# Editing a nanobody against Stage II sporulation protein AA

The target is Stage II sporulation protein AA (anti-sigma F factor antagonist) from Lishizhenia.

Target sequence: MNIIHKIETASKGVLILFLQGRMLSNENFEELLGAIDKGMDEGNNNFIIDLQELTHLNSSGLNTLLKCFTKLRSAGGELVLTQVNSHIENIFEISKLKSIFNICASTREALNFLNAQEA

Starting nanobody: QVQLVESGGGLVQAGGSLRLSCAASGRFDGIYFMGWFRQAPGKERDIVAAILWSDGTTYYADSVKGRFTISRDNAKNTVYLQMNSLKPEDTAVYYCNADYRPPGSPRYHISWGQGTQVTVSS

Computed backbone of the complex, before any changes:
């Protein structure tokens, strides 16, 4: 089952990937990494991942988010996570990764964050 | 730009220990975190451990918890990985990275070292 249910251009060079359901399998991880790679090939280096509809995330899925983060930062871009529900936030806390990710409460805050990086 | 130089890799028997180090040099306004990733043959580069530069908060992959310890020396911009109780599945090229701000930049950037081979024989 696909974990990306919508992709939007939020502004020039910024894509939003909306995740849903259970991010637990290699197919899910490959889907996300592939979408990041395709968006980068199309000239986008800033990504927002909306986690509102994500219900399950295992350690491999968390590692995949970190791979996306490091890939974008290595290319001079940014990854911002938004709409993190309390269950997923607890996973970030337990794993000690919350402090590494850029987490914003809303898409507007994420865009403001990304625009400030351009200034 | 930051240069990262890893050292300490090598060949070791299962159950043995190695200590990796990685020094960041060059021009930068600050380091956000440094970390270790590894890449086994035929696999993608995966996280091993990371440490936040400001307060020393650490992260470990489940496969290395209790065996590996990441530490830092802020004055030397150096990160270390103490690897104990090594197993053959730890065999990989180990890469250091740093997440840092270039001089005058509001953006963070990740640079990688060239990697150091760790081989654990049974």
């Amino acid at each position: 089952m696909n974990i990306i249910h919508k992709i939007e251009t939020a502004s020039k060079g910024v894509l939003i990937l909306f995740l849903q359901g259970r991010m637990l399998s290699n197919e899910n991880f490959e889907e996300l990494l592939g979408a990041i790679d395709k968006g980068m090939d199309e000239g986008n280096n800033n990504f927002i991942i909306d986690l509102q509809e994500l219900t399950h995330l295992n350690s491999s899925g968390l590692n995949t988010l970190l791979k996306c983060f490091t890939k974008l930062r290595s290319a001079g871009g940014e990854l911002v996570l938004t709409q993190v529900n309390s269950h997923i936030e607890n996973i970030f806390e337990i794993s000690k990764l919350k402090s590494i990710f850029n987490i914003c409460a809303s898409t507007r805050e994420a865009l403001n964050f990304l625009n400030a990086q351009e200034a | 730009q930051v240069q990262l130089v890893e050292s300490g890799g090598g060949l070791v028997q299962a159950g043995g220990s190695l200590r990796l180090s990685c020094a960041a040099s060059g021009r930068f306004d600050g380091i956000y975190f440094m970390g270790w990733f590894r890449q086994a043959p035929g696999k993608e580069r995966d996280i091993v451990a990371a440490i936040l530069w400001s307060d020393g908060t650490t992260y470990y992959a489940d496969s290395v918890k209790g065996r590996f310890t990441i530490s830092r020396d802020n004055a030397k911009n150096t990160v270390y990985l103490q690897m104990n109780s090594l197993k053959p599945e730890d065999t990989a090229v180990y890469y250091c990275n740093a997440d840092y701000r270039p001089p005058g930049s509001p953006r963070y950037h990740i640079s990688w070292g060239q990697g150091t081979q760790v081989t654990v024989s049974s």

All structures and binding effects here are computational predictions, not experimental measurements.

## R107F

If the binder is given R107F, it is predicted to bind the target far worse. In CDR3, R107 forms a salt bridge with target E118, hydrogen-bonds to target N46 and the G76 backbone, and rests against target Q117. Phenylalanine can supply none of those polar bonds, which may be why the mutant has no reliable binding pose. The starting design remains the incumbent, the best so far.

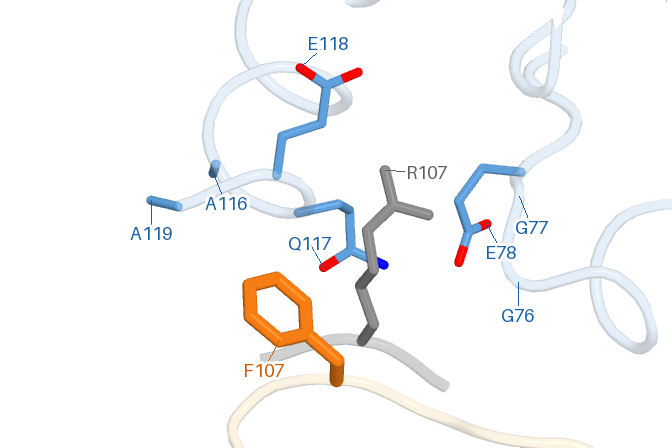
R107F near target G76, Q117 and E118, with the old side chain gray, the new one orange and target residues blue. Each close-up shows one of several predicted models, with close polar atoms joined by dashes; a bond that most other predictions lack is treated as absent in the text.

## R107N+Y108Q

R107N+Y108Q, when placed in the incumbent, shifts predicted binding unfavorably. Binder Q108 touches target R73 as the tyrosine did. Binder N107 hydrogen-bonds to the backbone of target Q117 but, being shorter and neutral, keeps none of arginine's polar bonds. The binder also loses the E44 salt bridge to target K67 and the hydrogen bonds from H109 and I110 to the target R73 backbone. The pair is dropped.

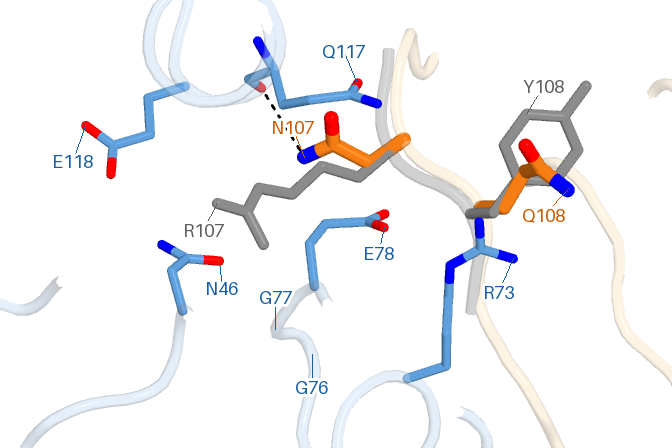
R107N+Y108Q with target N46, R73, Q117 and E118.

## Y32N

The predicted effect of Y32N on binding, judged against the incumbent, is an improvement. In CDR1, Y32 hydrogen-bonds to the backbone of target S99, whereas the smaller asparagine only grazes target R73. Binder I110 also loses its backbone bond to that arginine. These contacts do not explain the gain. The mutant becomes the incumbent.

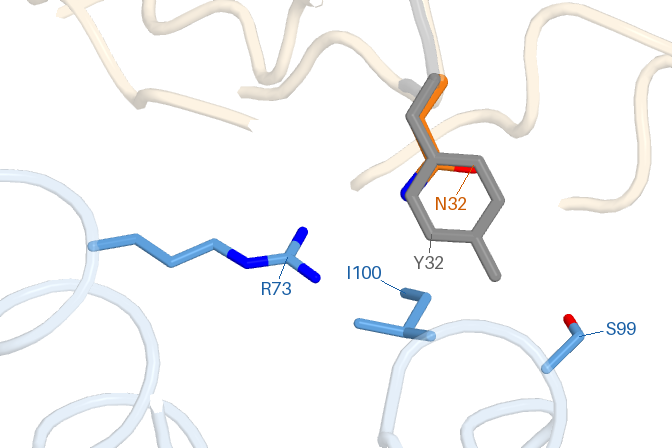
Y32N with target R73, S99 and I100.

## F33L+D99Y

When F33L+D99Y is introduced into the incumbent, predicted binding is greatly weakened. Beforehand, F33 in CDR1 lies against the hydrophobic target residues F69 and I100, and D99 in CDR3 forms a salt bridge with target R73. The mutant cannot be placed with confidence, perhaps for want of the ring at 33, the charge at 99, or both. Neither edit is kept.

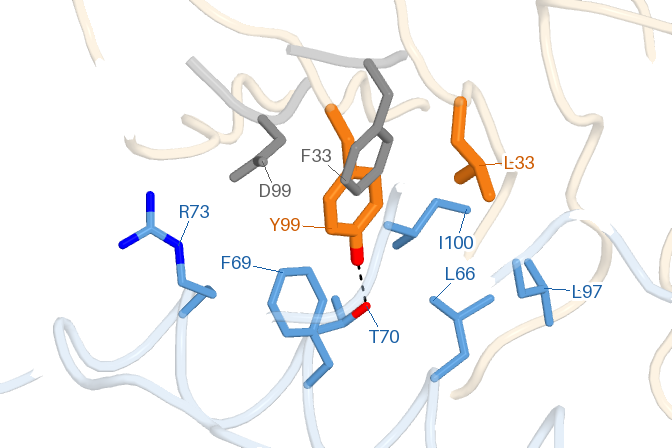
F33L+D99Y with target F69, R73 and I100.

## A50N+Y59E

Given A50N+Y59E, the binder is expected to bind far worse. In CDR2, A50 has no lasting contact, and asparagine adds a hydrogen bond to target T70. Binder Y59, however, hydrogen-bonds to target N63 and covers target S95 and L97, while glutamate touches only target K67. Losing the tyrosine plausibly outweighs the new bond. The incumbent stands.

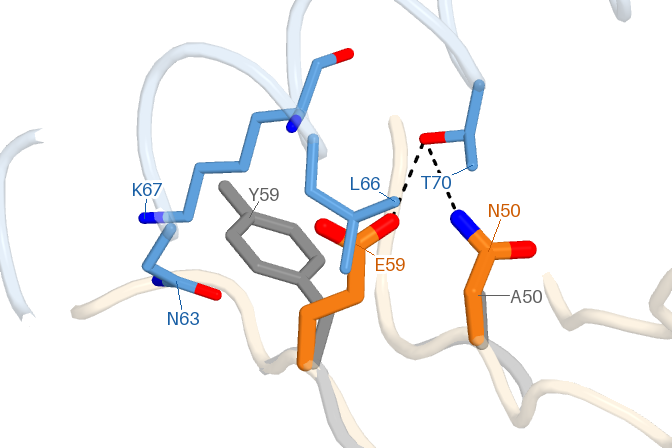
A50N+Y59E with target N63, K67 and T70, the old binder laid onto the new pose.

## F33V+Y108W

F33V+Y108W, placed in the incumbent, shifts predicted binding sharply for the worse. It shrinks the binder side chain that meets target F69 and I100 and enlarges the one against target R73. No dependable pose emerges, so lost packing and added bulk cannot be told apart as causes. Both edits are discarded.

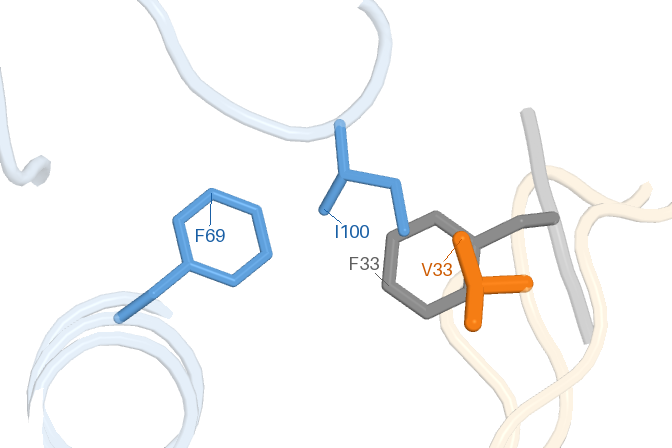
F33V with target F69 and I100.

## Y59S+D99Y

The expected effect of Y59S+D99Y on binding, relative to the incumbent, is a large reduction. Serine is probably too short to span target N63, S95 and L97 as binder Y59 does, and D99Y removes the charge paired with target R73. The mutant's binding geometry is uncertain, and it is set aside.

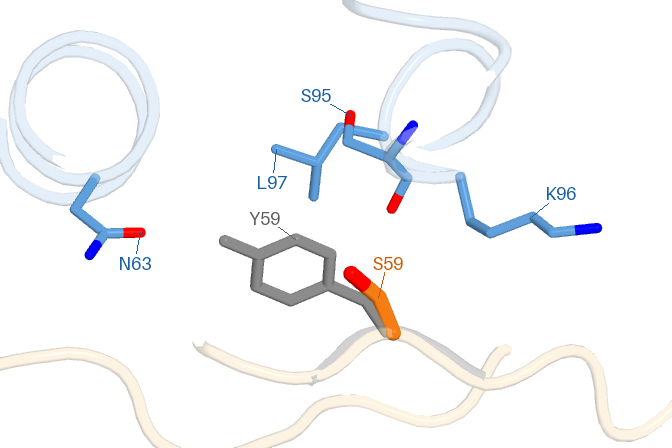
Y59S with target N63, S95 and L97, the mutant laid onto the earlier design's pose.

## N97T+I110D

When N97T+I110D enters the incumbent, modelled binding is much weaker. In CDR3, N97 only brushes target T70, but I110 sits against target T70 and R73. Aspartate may pay a price for shedding water in that packed spot, although without a trustworthy pose or separate edits this is conjecture. The incumbent is unchanged.

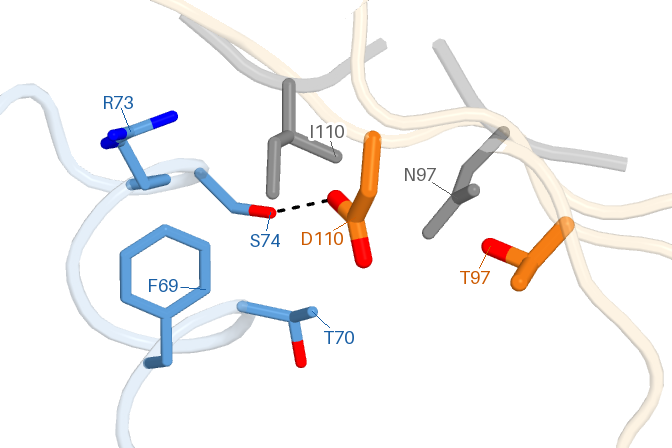
N97T+I110D with target T70, R73 and S74.

## Y108Q+I110V

If the binder receives Y108Q+I110V, it is predicted to bind better. Binder Q108 preserves the tyrosine's contact with target R73. Binder V110 retains isoleucine's packing against target T70 and R73, while its backbone gains hydrogen bonds to target S74 and the R73 backbone. Binder P106 also reaches target A119. Smaller side chains may let CDR3 settle closer, though neither edit can be credited alone. Both join Y32N in the incumbent.

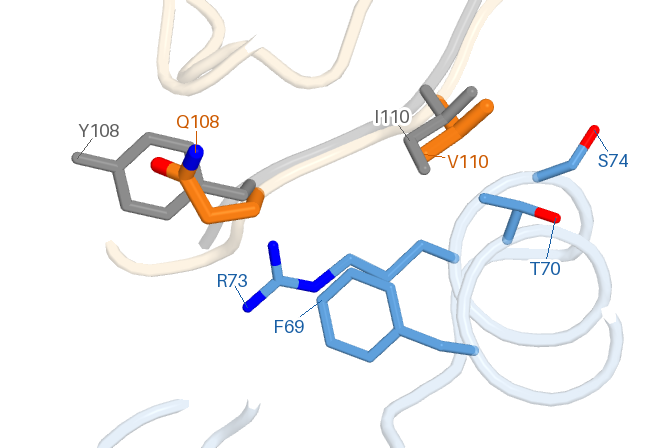
Y108Q+I110V with target T70, R73 and S74.

## L52I+N97T

L52I+N97T, when placed in the incumbent, shifts computed binding favorably. In CDR2, isoleucine meets target I100 as leucine did, while binder T97 gives up asparagine's faint contact with target T70. Elsewhere, binder W112 gains contact with target T70, and binder P106 leaves target A119. The beta-branched replacements may adjust local packing, but the contacts offer no clear explanation. Both are carried forward.

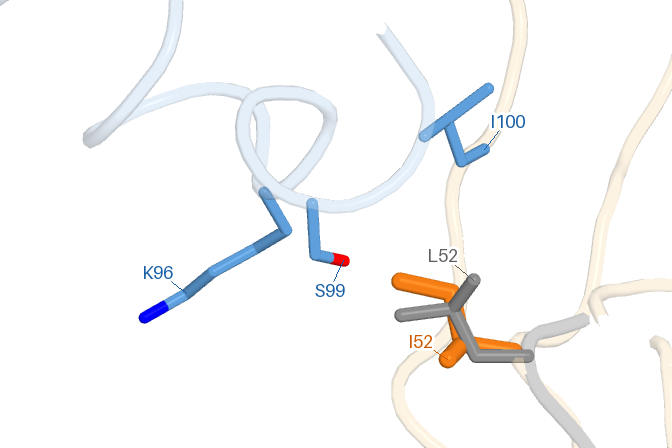
L52I with target K96, S99 and I100.

## D99Q

The predicted effect of D99Q on binding, judged against the incumbent, is a steep reduction. Glutamine is polar but neutral, so it cannot reproduce the aspartate's salt bridge with target R73, and no convincing pose is found. Together with both mutants containing D99Y, this suggests that the charge pair anchors the interface. The binder keeps D99.

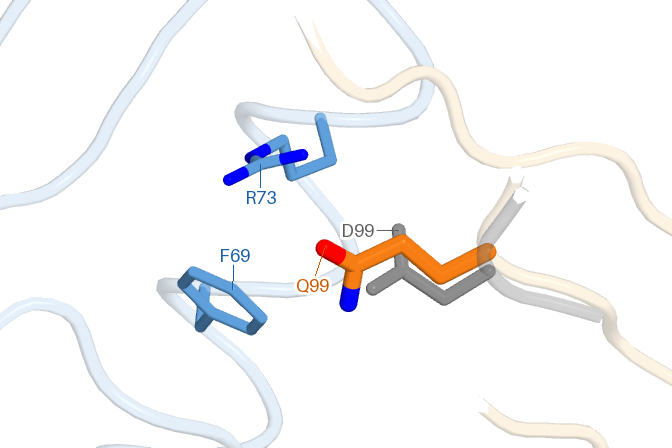
D99Q with target F69 and R73.

## S105G

When S105G is introduced into the incumbent, predicted binding is severely weakened. Neither residue at this CDR3 position steadily touches the target, yet the pose moves. Binder R107 loses its salt bridge to target E118, and binder I47 and D99 lose packing against target N63 and R73, respectively. A new salt bridge from binder E44 to target K71 and contact between binder Y59 and target L66 apparently fail to compensate. Glycine's flexibility may unsettle the loop. S105 stays.

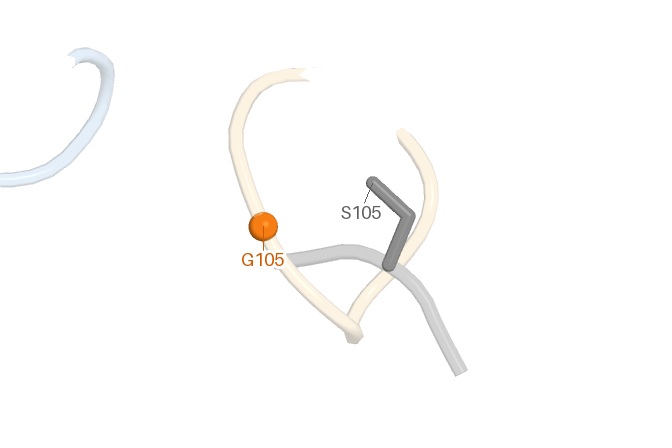
S105G, the old binder laid onto the new pose, with no target residue near enough to draw.

## F33V

Given F33V alone, the binder is expected to bind far worse. Valine still touches target I100 but loses phenylalanine's contact with target F69, suggesting that ring-to-ring packing matters. Binder P106 regains target A119, evidently without making up the loss. The edit is dropped.

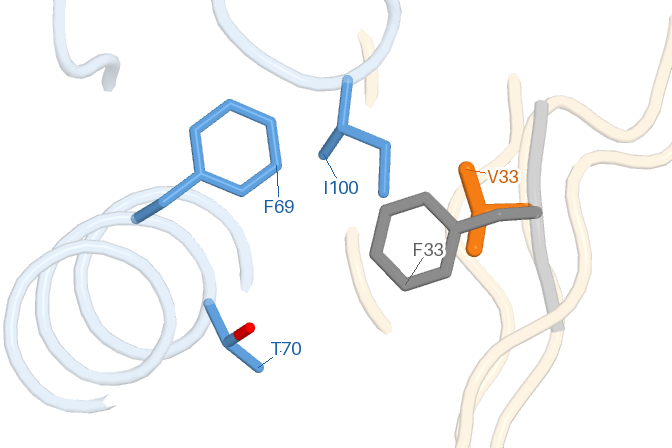
F33V with target F69, T70 and I100.

## F33L

F33L, placed in the incumbent, shifts expected binding very unfavorably. Leucine is longer than valine, yet it too keeps target I100 and misses target F69. Hydrophobicity alone seems insufficient without the ring's reach and flat face. The binder retains F33.

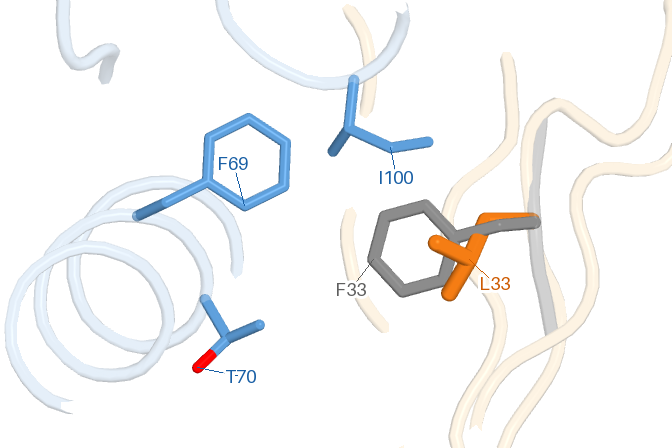
F33L with target F69, T70 and I100.

## V110R

The computed effect of V110R on binding, against the incumbent, is a large reduction. Binder V110 nestles among target T70, R73 and S74 and hydrogen-bonds through its backbone. A long, positive side chain could crowd this site and repel target R73, though the mutant yields no reliable pose to show it. V110 stays.

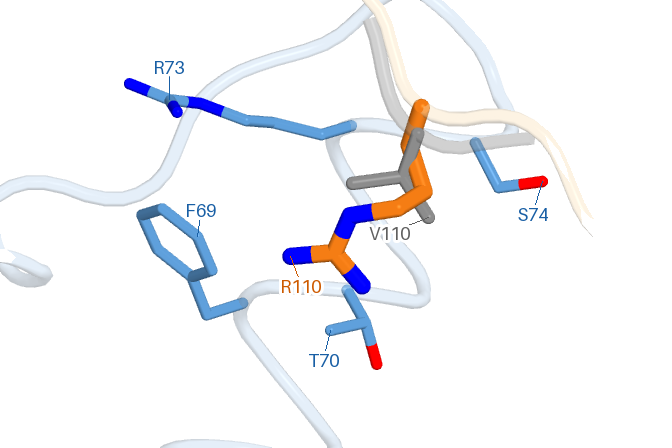
V110R with target T70, R73 and S74, the mutant laid onto the earlier design's pose.

## The resulting design and the target's preferences

The best design carries Y32N+L52I+N97T+Y108Q+I110V. Its interface is modelled with confidence, and it is predicted to bind far better than the start.

Final nanobody: QVQLVESGGGLVQAGGSLRLSCAASGRFDGINFMGWFRQAPGKERDIVAAIIWSDGTTYYADSVKGRFTISRDNAKNTVYLQMNSLKPEDTAVYYCTADYRPPGSPRQHVSWGQGTQVTVSS

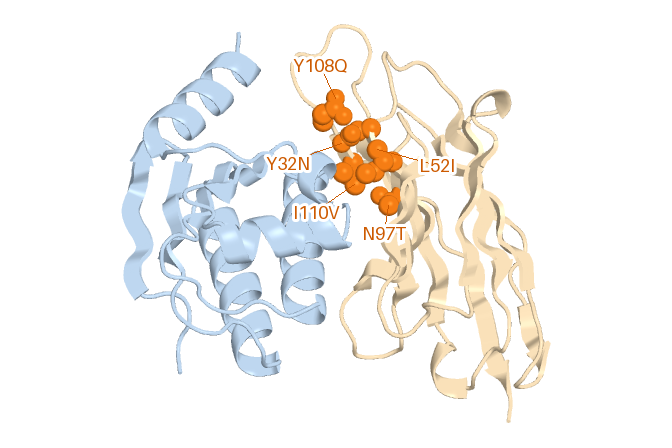
The final complex, with the target pale blue, the binder pale orange and the changed side chains as orange spheres.

The predictions favor a binder with aromatic F33 against target F69 and I100, and probably Y59 across target N63, S95 and L97. They also favor complementary charges: binder D99 for target R73, and binder R107 for target E118. At binder position 110, a compact hydrophobic residue appears to suit close backbone bonding to target R73 and S74. Framework contacts, including binder D46 with target K67, complete the site but are untested.

Around this core, the predictions favor the binder's N32 and the pairs I52 with T97 and Q108 with V110. They disfavor trading F33 for a smaller aliphatic residue, neutralizing D99 or R107, putting a charge at 110, or placing glycine at 105, a position that matters even without steady target contact.